# Tuning a helical minibinder against an Artemia ADF-H domain

A methionine on a helix of the target lay in the middle of this site, with side chains from two binder helices gathered around it. The target was an ADF-H domain-containing protein from the brine shrimp Artemia franciscana, and the binder was an 84-residue miniprotein. All structures and binding outcomes described here were computed by structure prediction rather than measured.

Target sequence: MNVGFTVVDNCKIIFDQIKNGKMFRYVIYYIRNETAVEVEKTGERNASYDDFLKDLMVENGGEKECRYGVFDFQYTHHWQGTSETVLEKLILVGWCPGEARPKEKMLYASALDALKRFLGNHFQYIQATDYREASYETVEAKLNSMVRS

Starting binder sequence: QEDFADALFEIMAKILRLLDYAEEEEDENSELLLLLFRRFLRFIDDFENSDDARKFFGDRDYLDLFRRSAQAARDAVERAERRQ

That methionine was the target's Met106, touched by Phe9, Met12 and Ala13 of binder helix 1 and by Leu65, Phe66 and Ser69 of helix 4. Helix 1 ran from the target's Pro102 toward a strand carrying Tyr125 and Gln127, while helix 4 also met the target's N-terminal loop. Each trial was compared with the running best, initially the starting design.

## Trial 1: R68E

Introduced into this binder, R68E was a large predicted setback. Arg68, on helix 4, had lain against the target's Val3, Gly4 and Phe5 and hydrogen bonded to the backbone of Gly4 and Glu34. Glutamate only grazed the loop, and a few packing contacts elsewhere lapsed. A shorter, acidic side chain cannot donate hydrogen bonds to backbone carbonyls, which probably explains the loss.

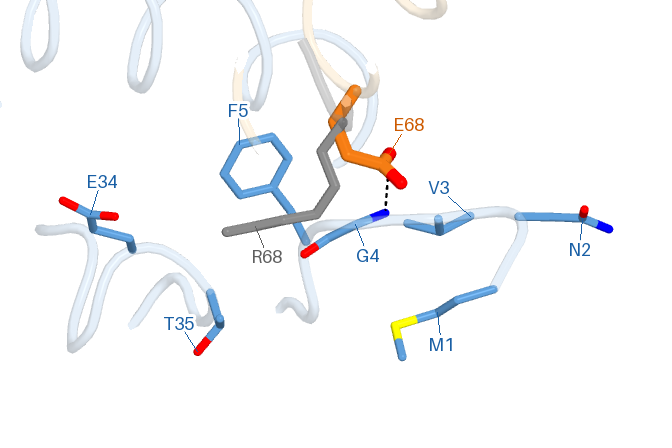
R68E beside the target's Val3, Gly4, Phe5 and Glu34, with the old side chain gray, the new one orange and target residues blue. Only one of the repeated predictions is pictured each time, with dashes for its possible hydrogen bonds; the text follows the consensus of the predictions, so the two can differ.

## Trial 2: S69N

The computed effect of S69N was strongly unfavorable. Ser69, on helix 4, had touched the target's Met106 and hydrogen bonded to Ser110. With asparagine, the binder could not be placed reliably, so I can only infer that the larger amide did not fit where the helices met.

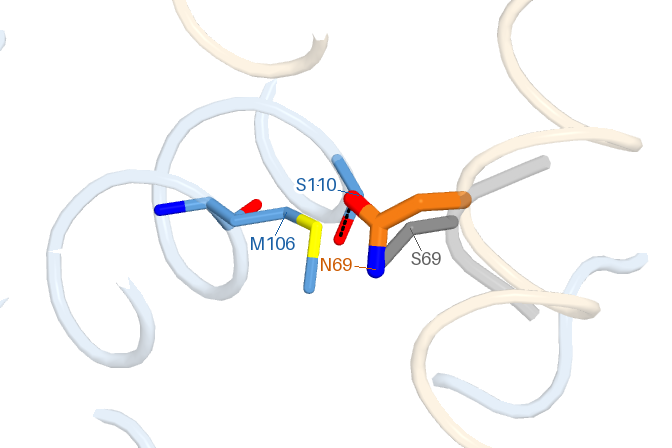
S69N with the target's Met106 and Ser110.

## Trial 3: E10D

For the E10D variant, predicted binding deteriorated sharply. Like the glutamate before it on helix 1, aspartate rested on the target's Pro102 and formed a salt bridge with Lys105. Only the distant contact of binder Leu65 with target Phe5 disappeared, so the contacts do not explain so large a drop.

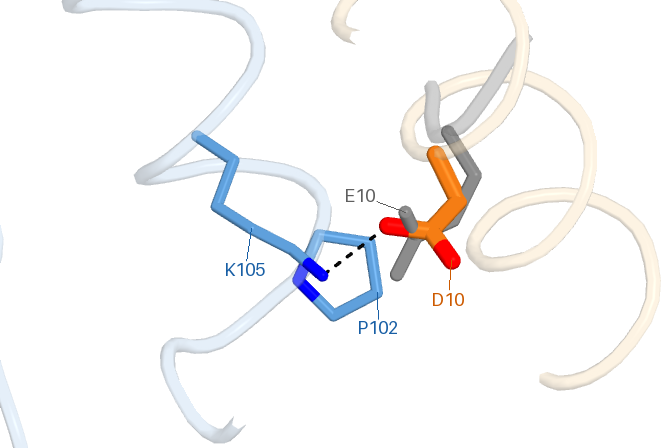
E10D with the target's Pro102 and Lys105.

## Trial 4: D6Y+F9R

Together, D6Y+F9R were a major setback for modelled binding. Early in helix 1, Asp6 had touched the target's Pro102, and Phe9 had covered Pro102, Lys103 and Met106. The variant found no dependable binding position. Arginine would put a positive charge on a largely nonpolar patch beside a lysine, but this trial could not separate the two changes.

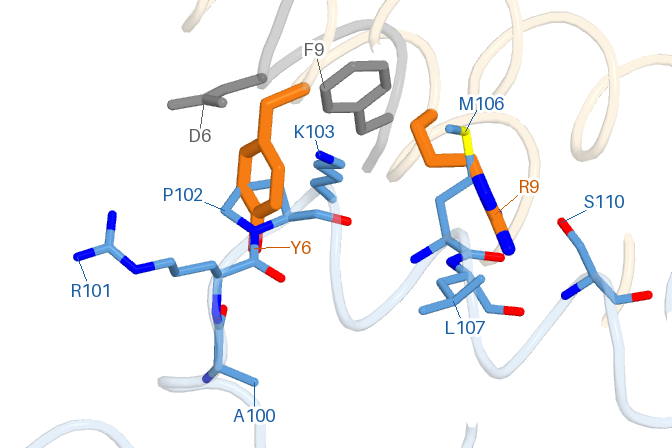
F9R and D6Y laid onto the earlier design's pose, near the target's Pro102, Lys103 and Met106.

## Trial 5: R68Y

R68Y had an unfavorable effect on predicted binding. Tyrosine kept the packing against the target's Val3, Gly4 and Phe5 and reached Ser110, but made neither of arginine's backbone hydrogen bonds. Binder Ala72 also left Ser110. Covering the loop was apparently no substitute for bonding to it.

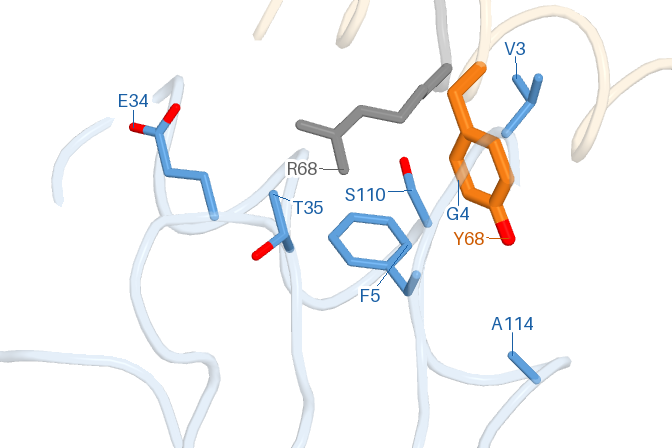
R68Y with the target's Val3, Gly4, Phe5, Glu34 and Ser110.

## Trial 6: M12S+D20Y

With M12S+D20Y, binding was expected to deteriorate greatly. Both sat on helix 1. Ser12 still touched the target's Met106, though serine offers far less nonpolar surface than methionine. Tyr20 traded aspartate's salt bridge with Lys116 for a hydrogen bond to the Ala109 backbone and packing against Leu112 and Asp113. Either change could have been responsible.

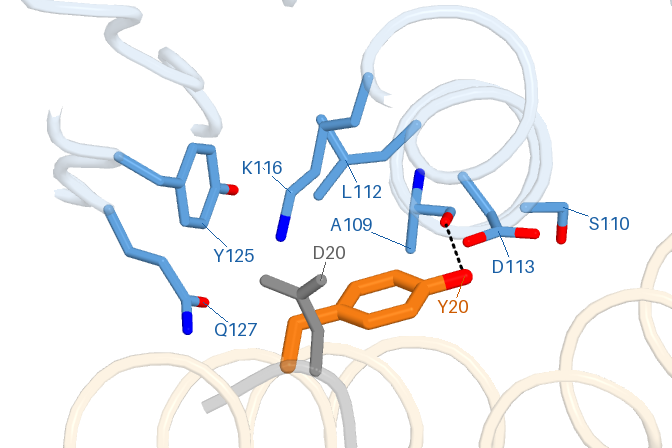
D20Y with the target's Ala109, Leu112, Asp113 and Lys116.

## Trial 7: D6E

Introduced alone, D6E was a predicted setback. Glutamate touched the target's Pro102 as aspartate had, while binder Glu10 lost its contact with that proline. The longer side chain may have crowded its neighbor, though the contacts are thin evidence for this.

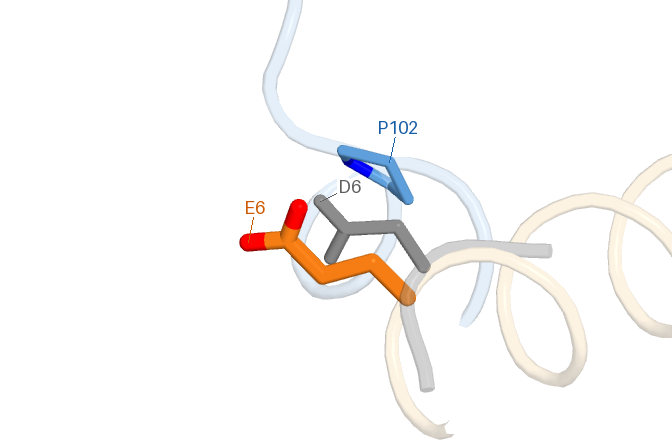
D6E with the target's Pro102.

## Trial 8: D6Y

The modelled effect of D6Y was strongly unfavorable. With a ring replacing the small aspartate against the target's Pro102, no reliable complex emerged. This change was therefore enough to produce the kind of result seen in trial 4, leaving the effect of F9R unknown. Together with D6E, it suggested that position 6 tolerated extra size poorly.

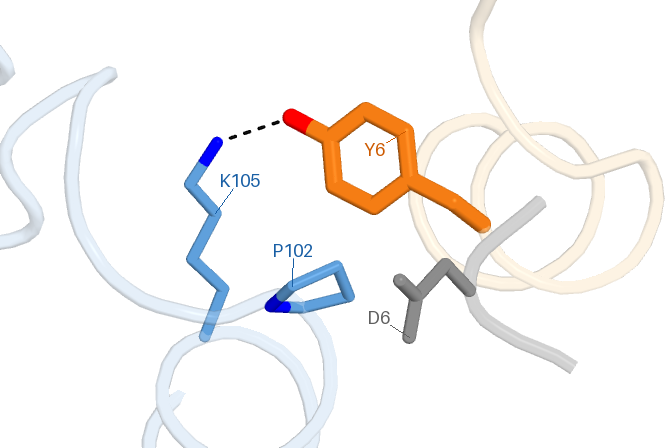
D6Y with the target's Pro102 and Lys105.

## Trial 9: F9D+R68H

For the F9D+R68H variant, predicted binding fell steeply, and the binder's placement was uncertain. Aspartate removed the ring that had covered the target's Pro102, Lys103 and Met106, while histidine lacked arginine's reach toward the Gly4 and Glu34 backbone. Both helices were altered at once, so neither change could be singled out.

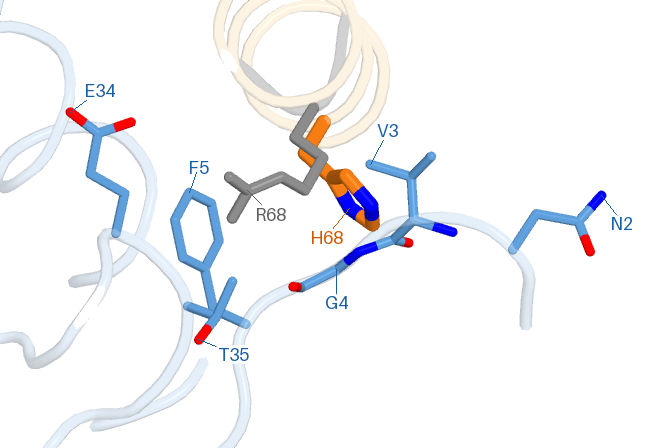
R68H laid onto the earlier design's pose, near the target's Val3, Gly4, Phe5 and Glu34.

## Trial 10: A72L

A72L was a large setback for computed binding. Ala72, on helix 4, had rested on the target's Ser110, and leucine added a contact with Val3. However, binder Leu16 shifted from Ser110 to Met106, and Glu10 and Leu65 lost their packing on the target's Pro102 and Phe5, respectively. The extra bulk may have disturbed how both helices sat.

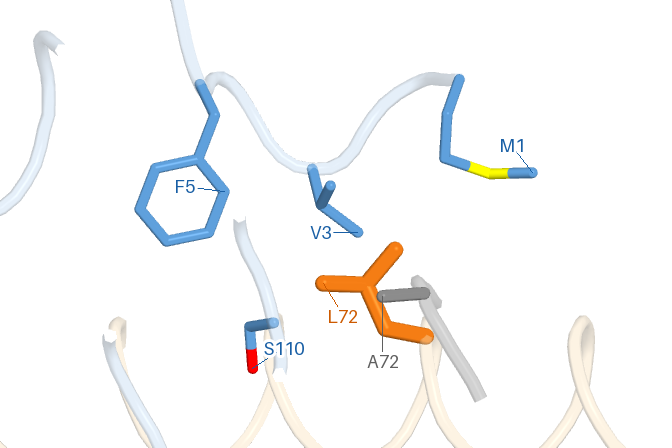
A72L with the target's Val3, Phe5 and Ser110.

## Trial 11: L16I

The predicted effect of L16I was favorable, and the variant became the running best. Leu16, midway along helix 1, had touched the target's Ala109 and Ser110, whereas isoleucine touched only Ala109. Elsewhere, binder Glu24 gained a hydrogen bond to Gln124, Arg68 gained one to the Val3 backbone, and Ala72 reached Val3. The salt bridge from binder Asp20 to Lys116 was lost, as was some packing by Glu10 and Leu65. Isoleucine branches closer to the backbone, and that shape perhaps let the binder settle more comfortably.

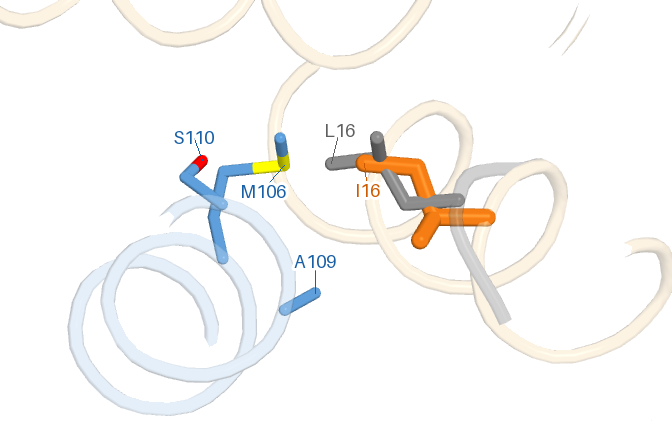
L16I with the target's Met106, Ala109 and Ser110.

## Trial 12: R17Q+D45S

With R17Q+D45S added to L16I, predicted binding improved, and both changes were carried into the running best. On helix 1, Gln17 kept arginine's packing and backbone hydrogen bond with the target's Gln127, but lost a second hydrogen bond to it. Position 45, on helix 2, had no lasting target contact as either aspartate or serine. The contacts do not explain the gain, and neither change was tested alone.

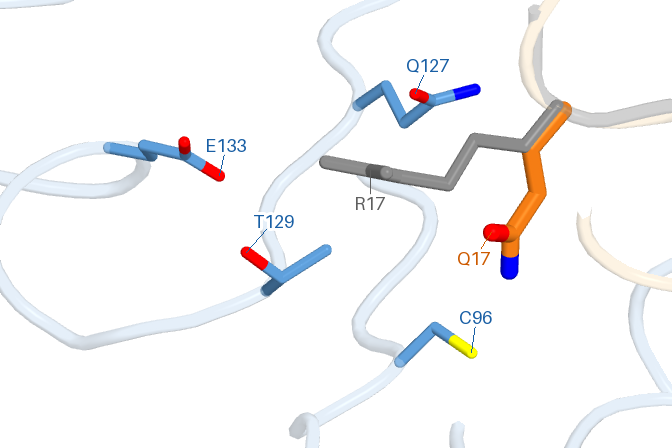
R17Q with the target's Cys96, Gln127, Thr129 and Glu133.

## Trial 13: A72I

Introduced into this running best, A72I was a severe predicted setback. Isoleucine added the target's Phe5 to alanine's contacts with Val3 and Ser110. Along the same helix, however, Arg68 lost its hydrogen bond to Gly4, and Arg79 lost its packing and salt bridge with the target's Asp113. As with leucine, a larger side chain seemed to gain local contact at its neighbors' expense.

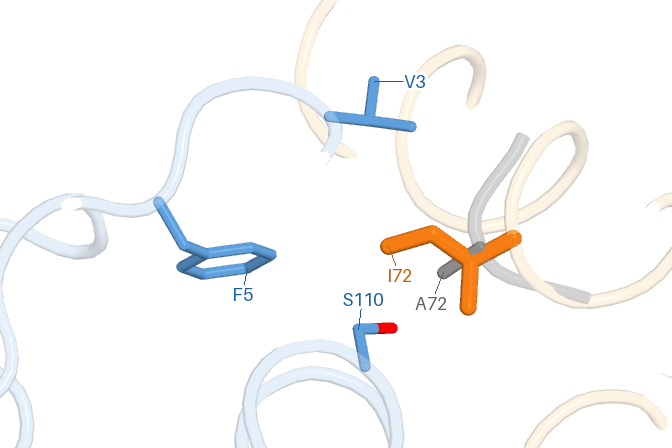
A72I with the target's Val3, Phe5 and Ser110.

## Trial 14: R68Q

The computed effect of R68Q was unfavorable. Arg68 had by now been hydrogen bonding to the backbone of the target's Val3, Gly4 and Glu34 while resting on Phe5. Glutamine merely brushed Val3 and Glu34. Its amide can donate hydrogen bonds, but probably lacked the reach to replace arginine's.

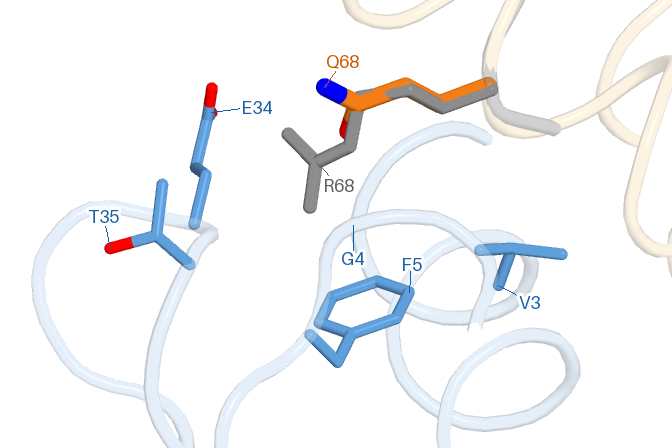
R68Q with the target's Val3, Gly4, Phe5 and Glu34.

## Trial 15: M12L+L65V

For the M12L+L65V variant, modelled binding deteriorated. Leu12 touched the target's Met106 as methionine had. On helix 4, Val65 kept leucine's contact with Lys103 and added Glu34 and Leu107. The added contacts do not account for the decline. Valine's weaker preference for helices or leucine's more restricted shape at position 12 might have contributed.

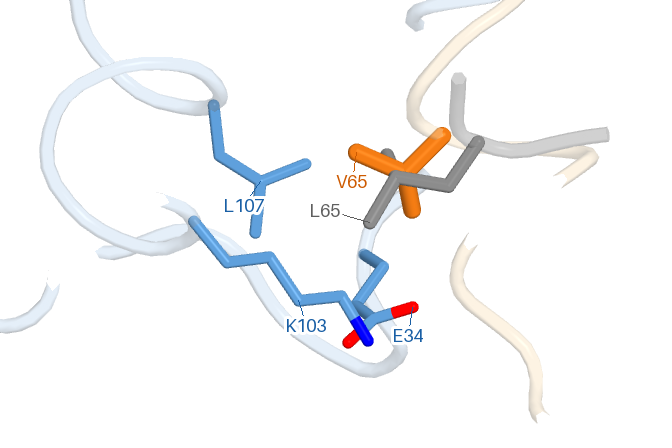
L65V with the target's Glu34, Lys103 and Leu107.

## Trial 16: F9W+D20E

F9W+D20E was about neutral for predicted binding and was not carried forward. Tryptophan covered the target's Pro102, Lys103 and Met106, as phenylalanine had. Asp20 had only skimmed Leu112 and Gln127, whereas the longer glutamate packed against Leu112 and restored the salt bridge to Lys116, but came close to the negatively charged Asp113. Attraction and repulsion may have cancelled, as might the effects of the two changes.

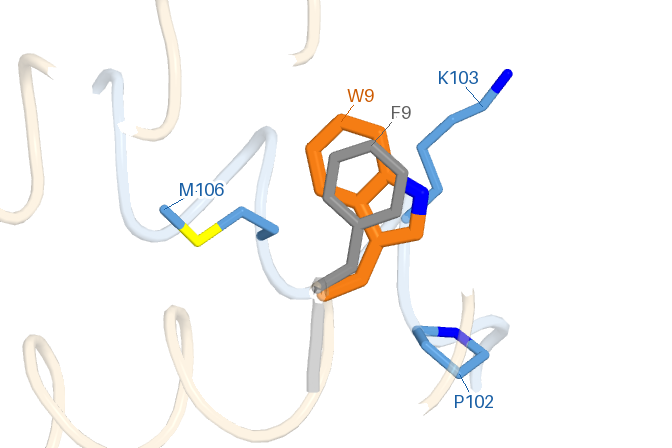
F9W with the target's Pro102, Lys103 and Met106.

## The resulting design

The best design overall was that of trial 12, carrying L16I+R17Q+D45S. It was predicted to bind far better than the starting design, with a confidently modelled interface.

Final binder sequence: QEDFADALFEIMAKIIQLLDYAEEEEDENSELLLLLFRRFLRFISDFENSDDARKFFGDRDYLDLFRRSAQAARDAVERAERRQ

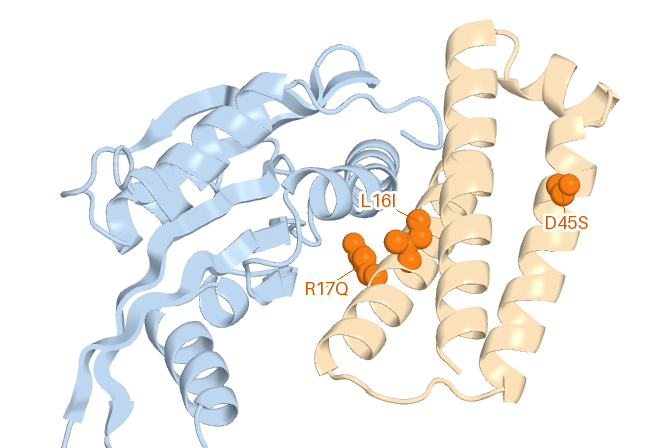
The final complex, with the target pale blue, the binder pale orange and the side chains that differ from the start as orange spheres.

## What this target wanted from a binder

The predictions favored nonpolar cover for the target's Pro102, Lys103 and Met106, supplied mainly by binder Phe9, Met12, Ala13, Tyr62 and Leu65. Tryptophan appeared tolerable at position 9, though it was tried only alongside D20E. Isoleucine was preferred to leucine at position 16, against the target's Ala109.

At the target's N-terminal loop and Glu34, the predictions favored arginine at position 68, apparently for its long reach and multiple backbone hydrogen bonds. Glutamate, tyrosine and glutamine all did worse. Around the rim, the best design paired binder Glu10 with Lys105, Gln17 with Gln127, Glu24 with Gln124, Glu25 with Lys142 and Arg79 with Asp113, although most of these pairings were never tested individually.

The predictions argued against shortening Glu10, and against enlarging Asp6 beside the target's Pro102 or Ser69 and Ala72 along its central helix. At those three positions they favored small side chains, even where a larger one touched more of the target.